The target is an HTH araC/xylS-type domain-containing protein from Bacteroidota.

Target sequence: MTNVIEETILPTILVSDIDNAKREGIYRMSDVQLMQKVYDYILDNLDKPLPTLKELSRIFGTNEYKLKYGFKYLFKTSIYQFYNIKRLKKAHLLIQQTTIQLKEIALMFGFTTYPNFSKAFKKLFGYSPNDIKRKL

Starting minibinder sequence: NLTEQEVERTYRMLSRWAQAKFQHAMANAGKMSPEEFEREMDRLRGFAVSLPRRREIVLAEARRAARAAQ

Backbone model:
């Protein structure tokens, strides 16, 4: 997997950028590597409920402030928004690539009702899950 | 096109899903008719058997795409 963080953080940084990084909890390469691990954890667990910020900070050995602001600084989105967008994109892929029923895919990604899944899906993609042409 | 890492994540997720569905069906066998249970088990068995081959096909596509981008 491409390491997007190294391409955006390690090049030459202006003094104001250094100050912004410190305010957002990023001032060492170890902090960058930590946020990358959080990024990968979320992608590996899209079929599970997102842990709370407190739980994530415990898992990764950091504090909530660094996690919240460091993640958003590096990836330009909140942890929750990242998770929500990525689980819907994964659902889209599974609809295209499998014969799993749409209700099952909704349940897989934690939507308690199909209408809620369809609404969130349509908000992101502009069309309903039923509009996707399945490859088989 | 998917990266190899995205393919691996996707197929691990599909494997977890299939395994959970097998476990759920077994735990609830007494609440299903014999016909419903057998149909569900056949469906899950067919899905699980197809995963390794489908994974290899999609991995091959991801590898080709990565080479073309170099």
């Amino acid at each position: 997997m491409t390491n997007v963080i190294e391409e955006t953080i390690l090049p030459t940084i202006l003094v104001s950028d250094i100050d912004n990084a410190k305010r957002e909890g990023i001032y060492r390469m170890s902090d960058v590597q930590l946020m990358q691990k959080v990024y990968d954890y979320i992608l590996d667990n899209l079929d599970k409920p997102l842990p709370t910020l407190k739980e994530l900070s415990r898992i990764f050995g950091t504090n909530e402030y660094k996690l919240k602001y460091g993640f958003k600084y590096l990836f330009k989105t909140s942890i929750y928004q990242f998770y929500n967008i990525k689980r819907l994109k994964k659902a889209h892929l599974l609809i295209q690539q499998t014969t799993i029923q749409l209700k099952e895919i909704a349940l897989m990604f934690g939507f308690t009702t199909y209408p809620n899944f369809s609404k969130a899906f349509k908000k992101l993609f502009g069309y309903s899950p039923n509009d996707i042409k399945r490859k088989l | 096109n998917l990266t190899e890492q995205e393919v691996e994540r996707t197929y691990r997720m599909l494997s977890r899903w299939a395994q959970a569905k097998f476990q759920h069906a077994m735990a609830n066998a007494g609440k299903m008719s014999p016909e419903e249970f057998e149909r569900e088990m056949d469906r899950l068995r067919g899905f699980a058997v197809s995963l390794p081959r489908r994974r290899e096909i999609v991995l091959a596509e991801a590898r080709r795409a990565a080479r073309a981008a170099q």

All structures and changes in binding described here were computed, and none was measured.

## Trial 1: L14F and R16K

The edits L14F and R16K, both in the binder's first helix, were predicted to diminish binding sharply relative to the starting design, which served as the first reference. L14 had rested against the target's L94 and T98. R16 had formed a salt bridge with target D47 and a hydrogen bond to the backbone of D44. The variant could not be placed reliably on the target, so its contacts were unknown. Crowding by the larger ring and loss of arginine's polar contacts were both plausible causes.

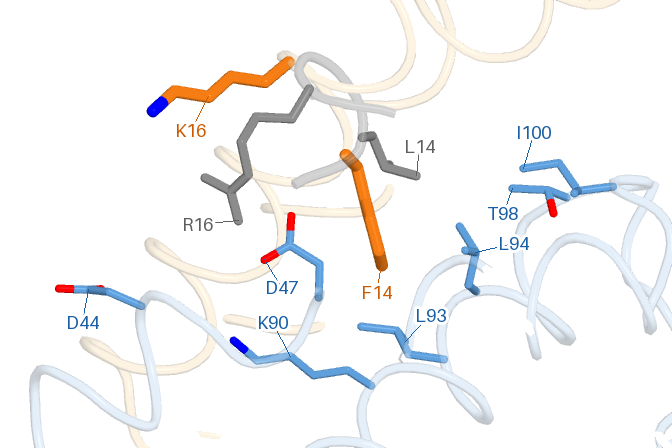
L14F and R16K near target D44, D47, L94 and T98, with old side chains in gray, new ones in orange and target residues in blue. Throughout, dashed lines are the polar contacts of just the one model drawn; the text goes by what most predictions agree on, which may be fewer bonds.

## Trial 2: E6D and R16K

With E6D and R16K in the first helix, predicted affinity decreased. Binder E6 had only grazed target K90, whereas D6 made a backbone hydrogen bond with it. K16 lost arginine's links to target D44 and D47 but stayed near the positive charge of K48. Lysine probably could not replace the broad hydrogen-bonding guanidinium group, although E6D may have contributed. Small gains elsewhere, including a hydrogen bond from binder W17 to target E104, did not compensate.

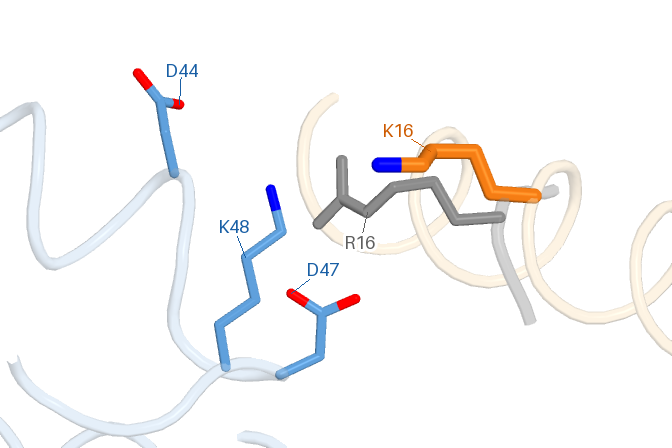
R16K beside target D44, D47 and K48.

## Trial 3: S15Q and K31R

The variant carrying S15Q and K31R ranked worse than the reference. Both positions lay in the binder's first helix, and neither made lasting contact with the target before or after the edits. The contacts did not explain the result.

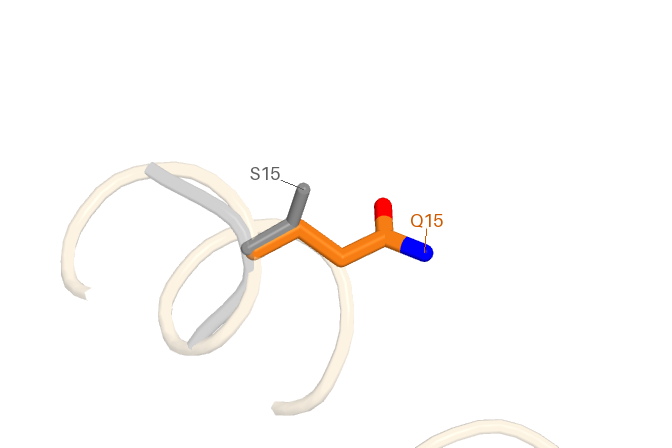
S15Q, with no target residue close enough to be drawn.

## Trial 4: L51F

L51F, in the binder's second helix, was predicted to boost binding. Leucine had made no consistent contact, but phenylalanine reached T98 and I100 in a target loop. Its larger, flat side chain probably covered nonpolar surface that leucine had left open. A salt bridge also appeared between binder R43 and target E104. This design became the reference.

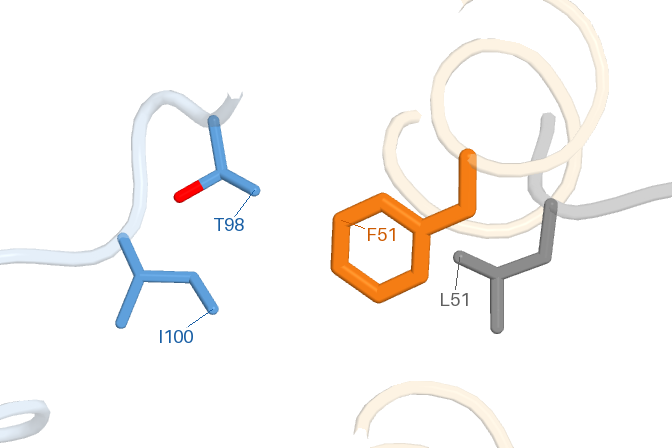
L51F next to target T98 and I100.

## Trial 5: F51V

After F51V at the same position, the binder was predicted to bind far more weakly. Valine lost the ring's contacts with target T98 and I100 and made no others. Since leucine had also fallen short, being hydrophobic did not seem sufficient here: the side chain apparently needed the size to reach the loop.

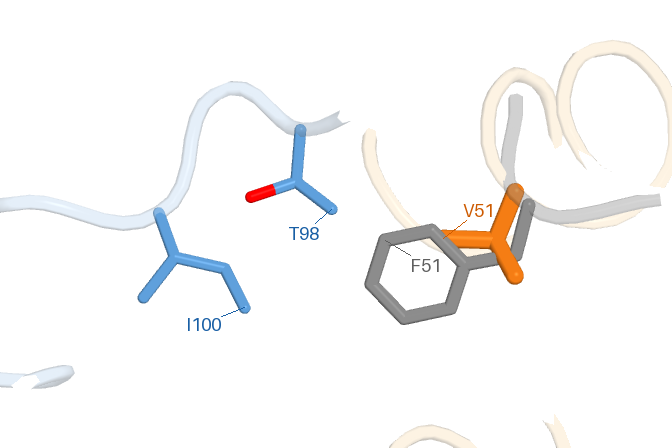
F51V with target T98 and I100.

## Trial 6: F47Y and R54E

Combining F47Y and R54E in the second helix produced a large decrease in predicted affinity. Y47 lay against target I100, as F47 had. R54 had hydrogen-bonded to target Q97 and leaned on K135, while E54 only brushed Q97 and T98. Binder L14 also lost touch with target T98. The missing bond to Q97 was the most visible explanation, but a cost from placing tyrosine's hydroxyl near nonpolar surface could not be excluded.

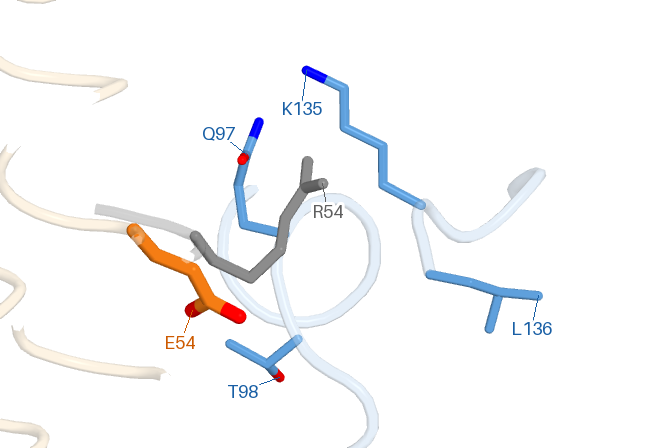
R54E among target Q97, T98, K135 and L136.

## Trial 7: M13I and S50E

M13I in the first helix and S50E in the second together ranked better. Binder M13 had touched target L46, D47, K90 and F109. The shorter, branched I13 kept D47 and F109, gave up L46 and K90, and met M108. Where S50 had been out of contact, E50 lay along target T98 and T99 and hydrogen-bonded to both the side chain and the backbone of T99.

Glutamate's length and acceptor oxygens seemed well suited to that loop, but the gain could not be assigned to either edit alone. Both were carried into the new reference.

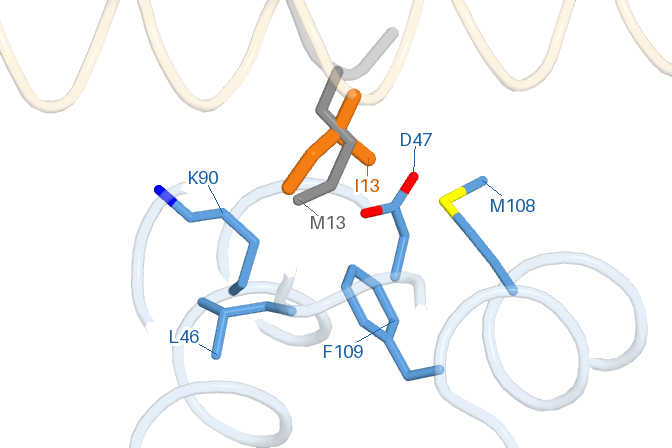
M13I with target L46, D47, K90, M108 and F109.

## Trial 8: Q5Y and F51N

Predicted affinity decreased steeply with Q5Y and F51N. Near the start of the binder's first helix, Y5 gained a hydrogen bond to target D40 and contact with L43, where Q5 had made no stable contact. However, binder R9 lost its own contacts with those same residues, and binder T10 lost its hydrogen bond to target K90. In the second helix, the small, polar N51 left target I100 and scarcely reached T98. Removing the ring probably mattered, as it had in trial 5, though tyrosine may also have displaced R9.

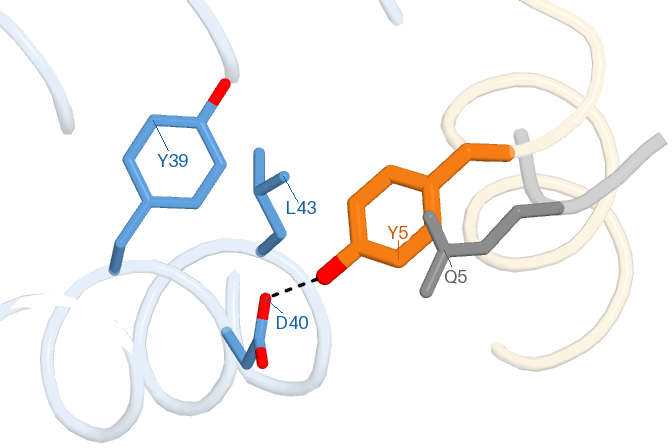
Q5Y near target Y39, D40 and L43.

## Trial 9: S15Q

S15Q alone left predicted binding essentially unchanged, and the reference was retained. Neither serine nor glutamine engaged the target from this first-helix position, although binder I13 lost contact with target F109. The result pointed to K31R as the likelier cause of the decline in trial 3, with the caveat that the reference had since changed.

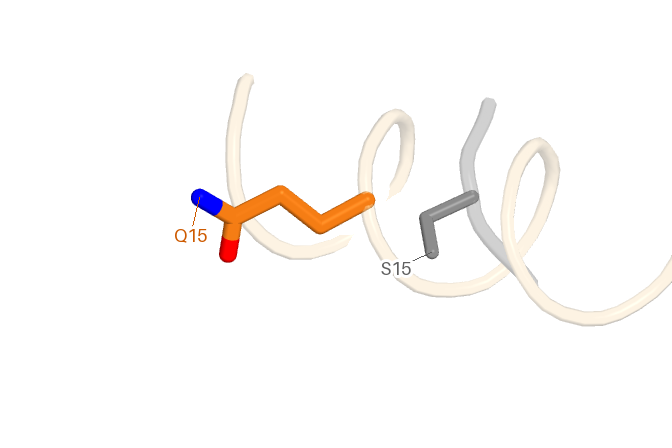
S15Q, with no target residue near enough to appear.

## Trial 10: I13F and F47L

The pair I13F and F47L ranked far worse. Binder F13 kept isoleucine's contacts with target D47, M108 and F109 and added L94, but nearby R16 lost its salt bridge to target D47, and L14 parted from target T98. In the second helix, L47 lost the contact with target I100 and only skimmed T99. The ring at position 13 may have disturbed its neighbors while leucine left I100 less well covered. The trial did not separate these effects.

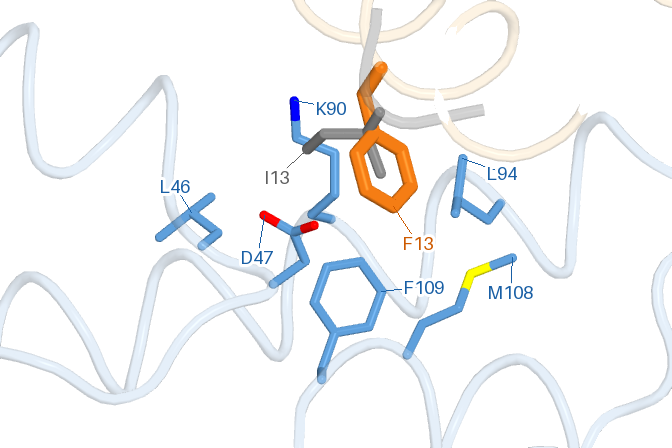
I13F among target L46, D47, K90, L94, M108 and F109.

## Trial 11: R16L

The single edit R16L was predicted to diminish binding greatly, and no trustworthy bound arrangement emerged. In the reference, this first-helix arginine had paired with target D47, hydrogen-bonded to the backbone of D44 and rested against K48. Leucine could supply neither the charge nor the hydrogen bond. Together with the lysine variants, this suggested that the site needed arginine's reach and donor groups, despite the like charge of K48.

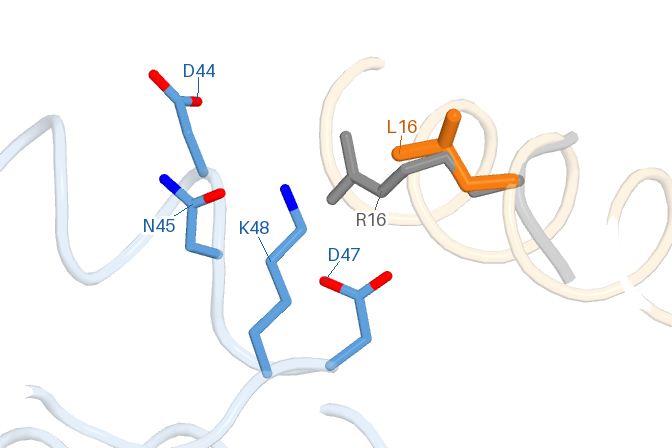
R16L near target D44, N45, D47 and K48, with the variant laid onto the earlier design's pose.

## Trial 12: W17L and E50L

With W17L and E50L, the design was predicted to bind much more weakly. W17, in the binder's first helix, had spanned target I100, E104 and M108, while E50 in the second had hydrogen-bonded to target T99. The model gave no dependable placement for the variant. Leucine offered less surface than tryptophan and none of glutamate's side-chain hydrogen bonding, so either edit could have been responsible.

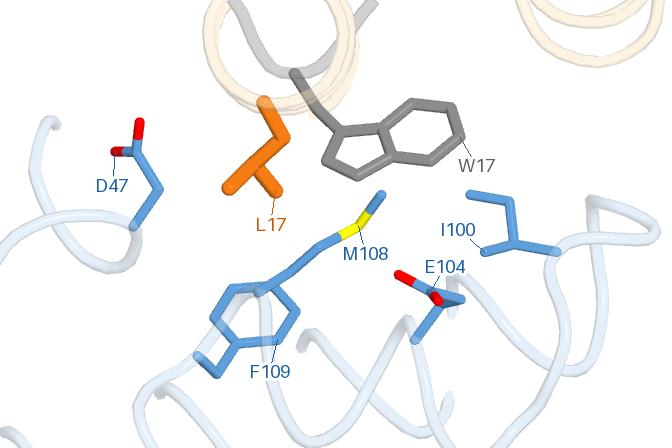
W17L with target D47, I100, E104, M108 and F109.

## Trial 13: R9Y

R9Y, in the first helix, ranked worse than the reference. Arginine had formed salt bridges with target D40 and D44 while lying against L43. Tyrosine touched L43 and D44 but could not pair with the acidic groups, and binder T10 lost its hydrogen bond to target K90. New contacts elsewhere, including a salt bridge from binder E6 to target K86, did not make up the difference. This acidic stretch of target helix appeared to favor a positive charge over an aromatic ring.

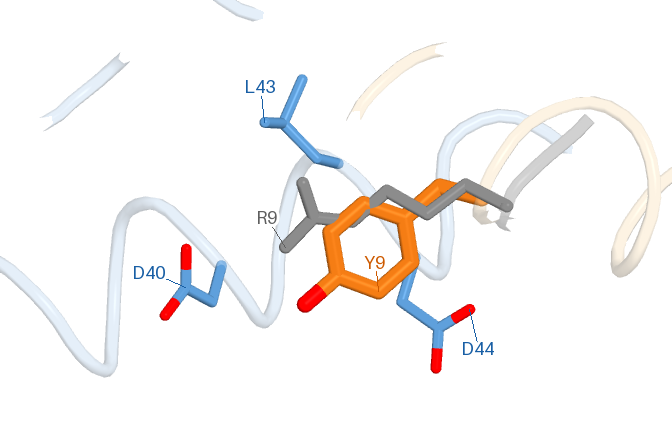
R9Y against target D40, L43 and D44.

## Trial 14: T10V and R43Q

A large decrease in predicted affinity followed T10V and R43Q. In the first helix, V10 kept threonine's contacts with target K90 and L93 and added L94, but it had no hydroxyl to hydrogen-bond to K90. In the second, Q43 lost arginine's salt bridge to target E104 and no longer engaged the target. Each edit removed a polar interaction that the added nonpolar contact apparently could not replace, and their separate costs remained unknown.

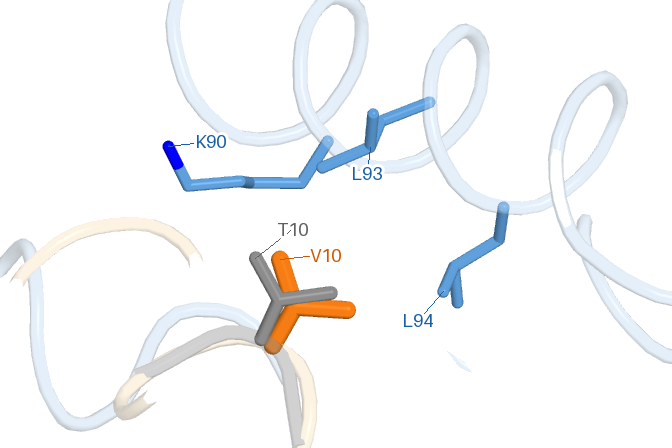
T10V beside target K90, L93 and L94.

## Trial 15: R54W

With R54W in the second helix, the binder was predicted to bind more tightly. Tryptophan, whose ring NH is a hydrogen-bond donor, kept the bond to target Q97 but gave up arginine's contacts with K135, including a backbone hydrogen bond. Binder T10 also lost contact with target L93, and binder L14 with target T98.

The contacts alone did not explain the gain. Removing a positive charge near K135 while keeping the bond to Q97 may have helped; glutamate in trial 6 had removed the charge but lost that bond. The W54 design became the reference.

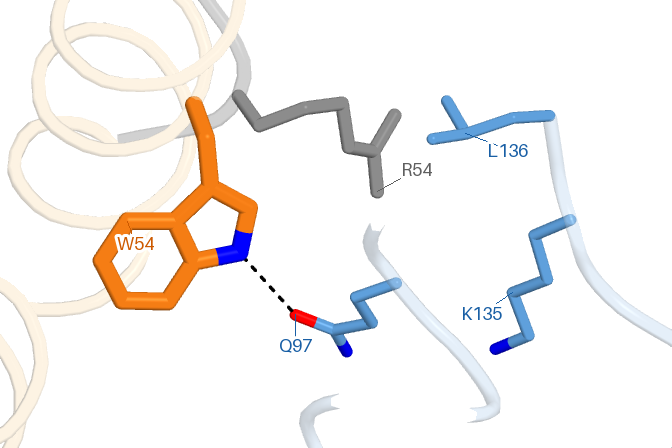
R54W near target Q97, K135 and L136.

## Trial 16: W17R and R43T

W17R and R43T ranked far worse, and the binder shifted on the target. In the first helix, R17 touched target D47 and M108 but lost tryptophan's contacts with I100 and E104. In the second, T43 touched E104 without forming a salt bridge. Binder F47 gained contact with target E104 and M108, while I13 came away from M108 and F109, and T10 lost its bond to K90. The indole may have helped seat the binder, but position 17 was never edited alone.

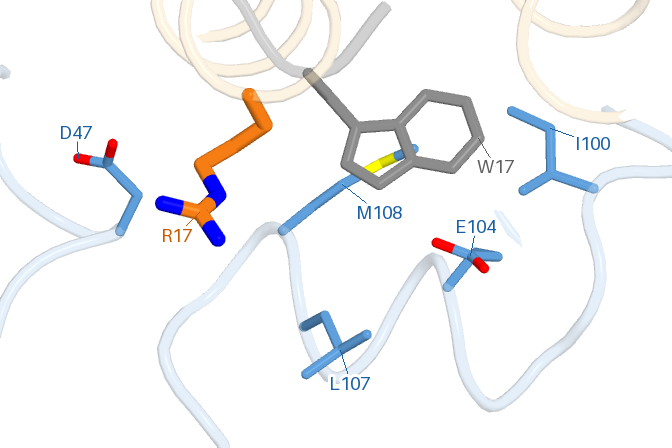
W17R among target D47, I100, E104, L107 and M108.

## The resulting design

The best design was the one from trial 15, carrying M13I, S50E, L51F and R54W. It ranked far better than the starting design, and its interface was predicted with confidence.

Final sequence: NLTEQEVERTYRILSRWAQAKFQHAMANAGKMSPEEFEREMDRLRGFAVEFPRWREIVLAEARRAARAAQ

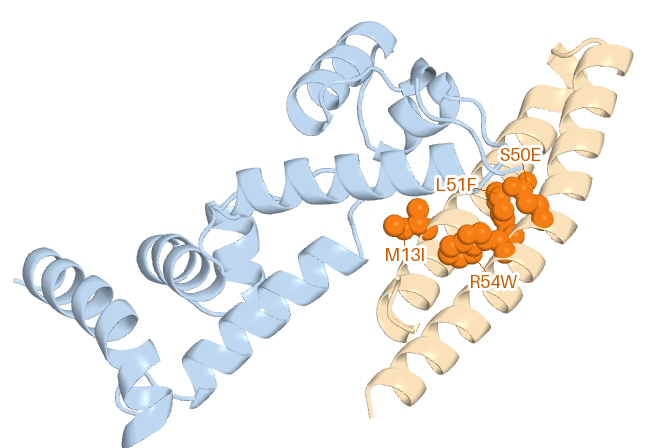
The whole final complex, with the target in pale blue, the binder in pale orange and side chains that differ from the start as orange spheres.

## What the predictions favored

Along the target's acidic stretch of D40, D44 and D47, the predictions favored arginine at binder positions 9 and 16, where uncharged replacements each ranked worse. Binder R12 also paired with D44, but was never varied.

At the target's Q97 to I100 segment, they favored a large aromatic side chain at binder position 51 to cover T98 and I100, and tryptophan at 54, bonded to Q97. Single edits supported both choices. Binder E50, bonded to target T99, and I13, against target M108 and F109, were supported only as a pair.

Paired edits gave weaker grounds for keeping the binder's L14 against target L94, W17 and F47 over target I100, T10's hydroxyl at target K90, and R43's charge at target E104. Binder position 15 tolerated glutamine without benefit.

The predictions argued against shrinking the interface aromatics, against removing the arginines that faced acidic residues, and against trading hydrogen bonds or salt bridges for extra nonpolar contact. Added bulk was clearly favored at binder positions 51 and 54, whereas variants with a new ring at 5, 9, 13 or 14 all ranked worse, though only position 9 was tested alone.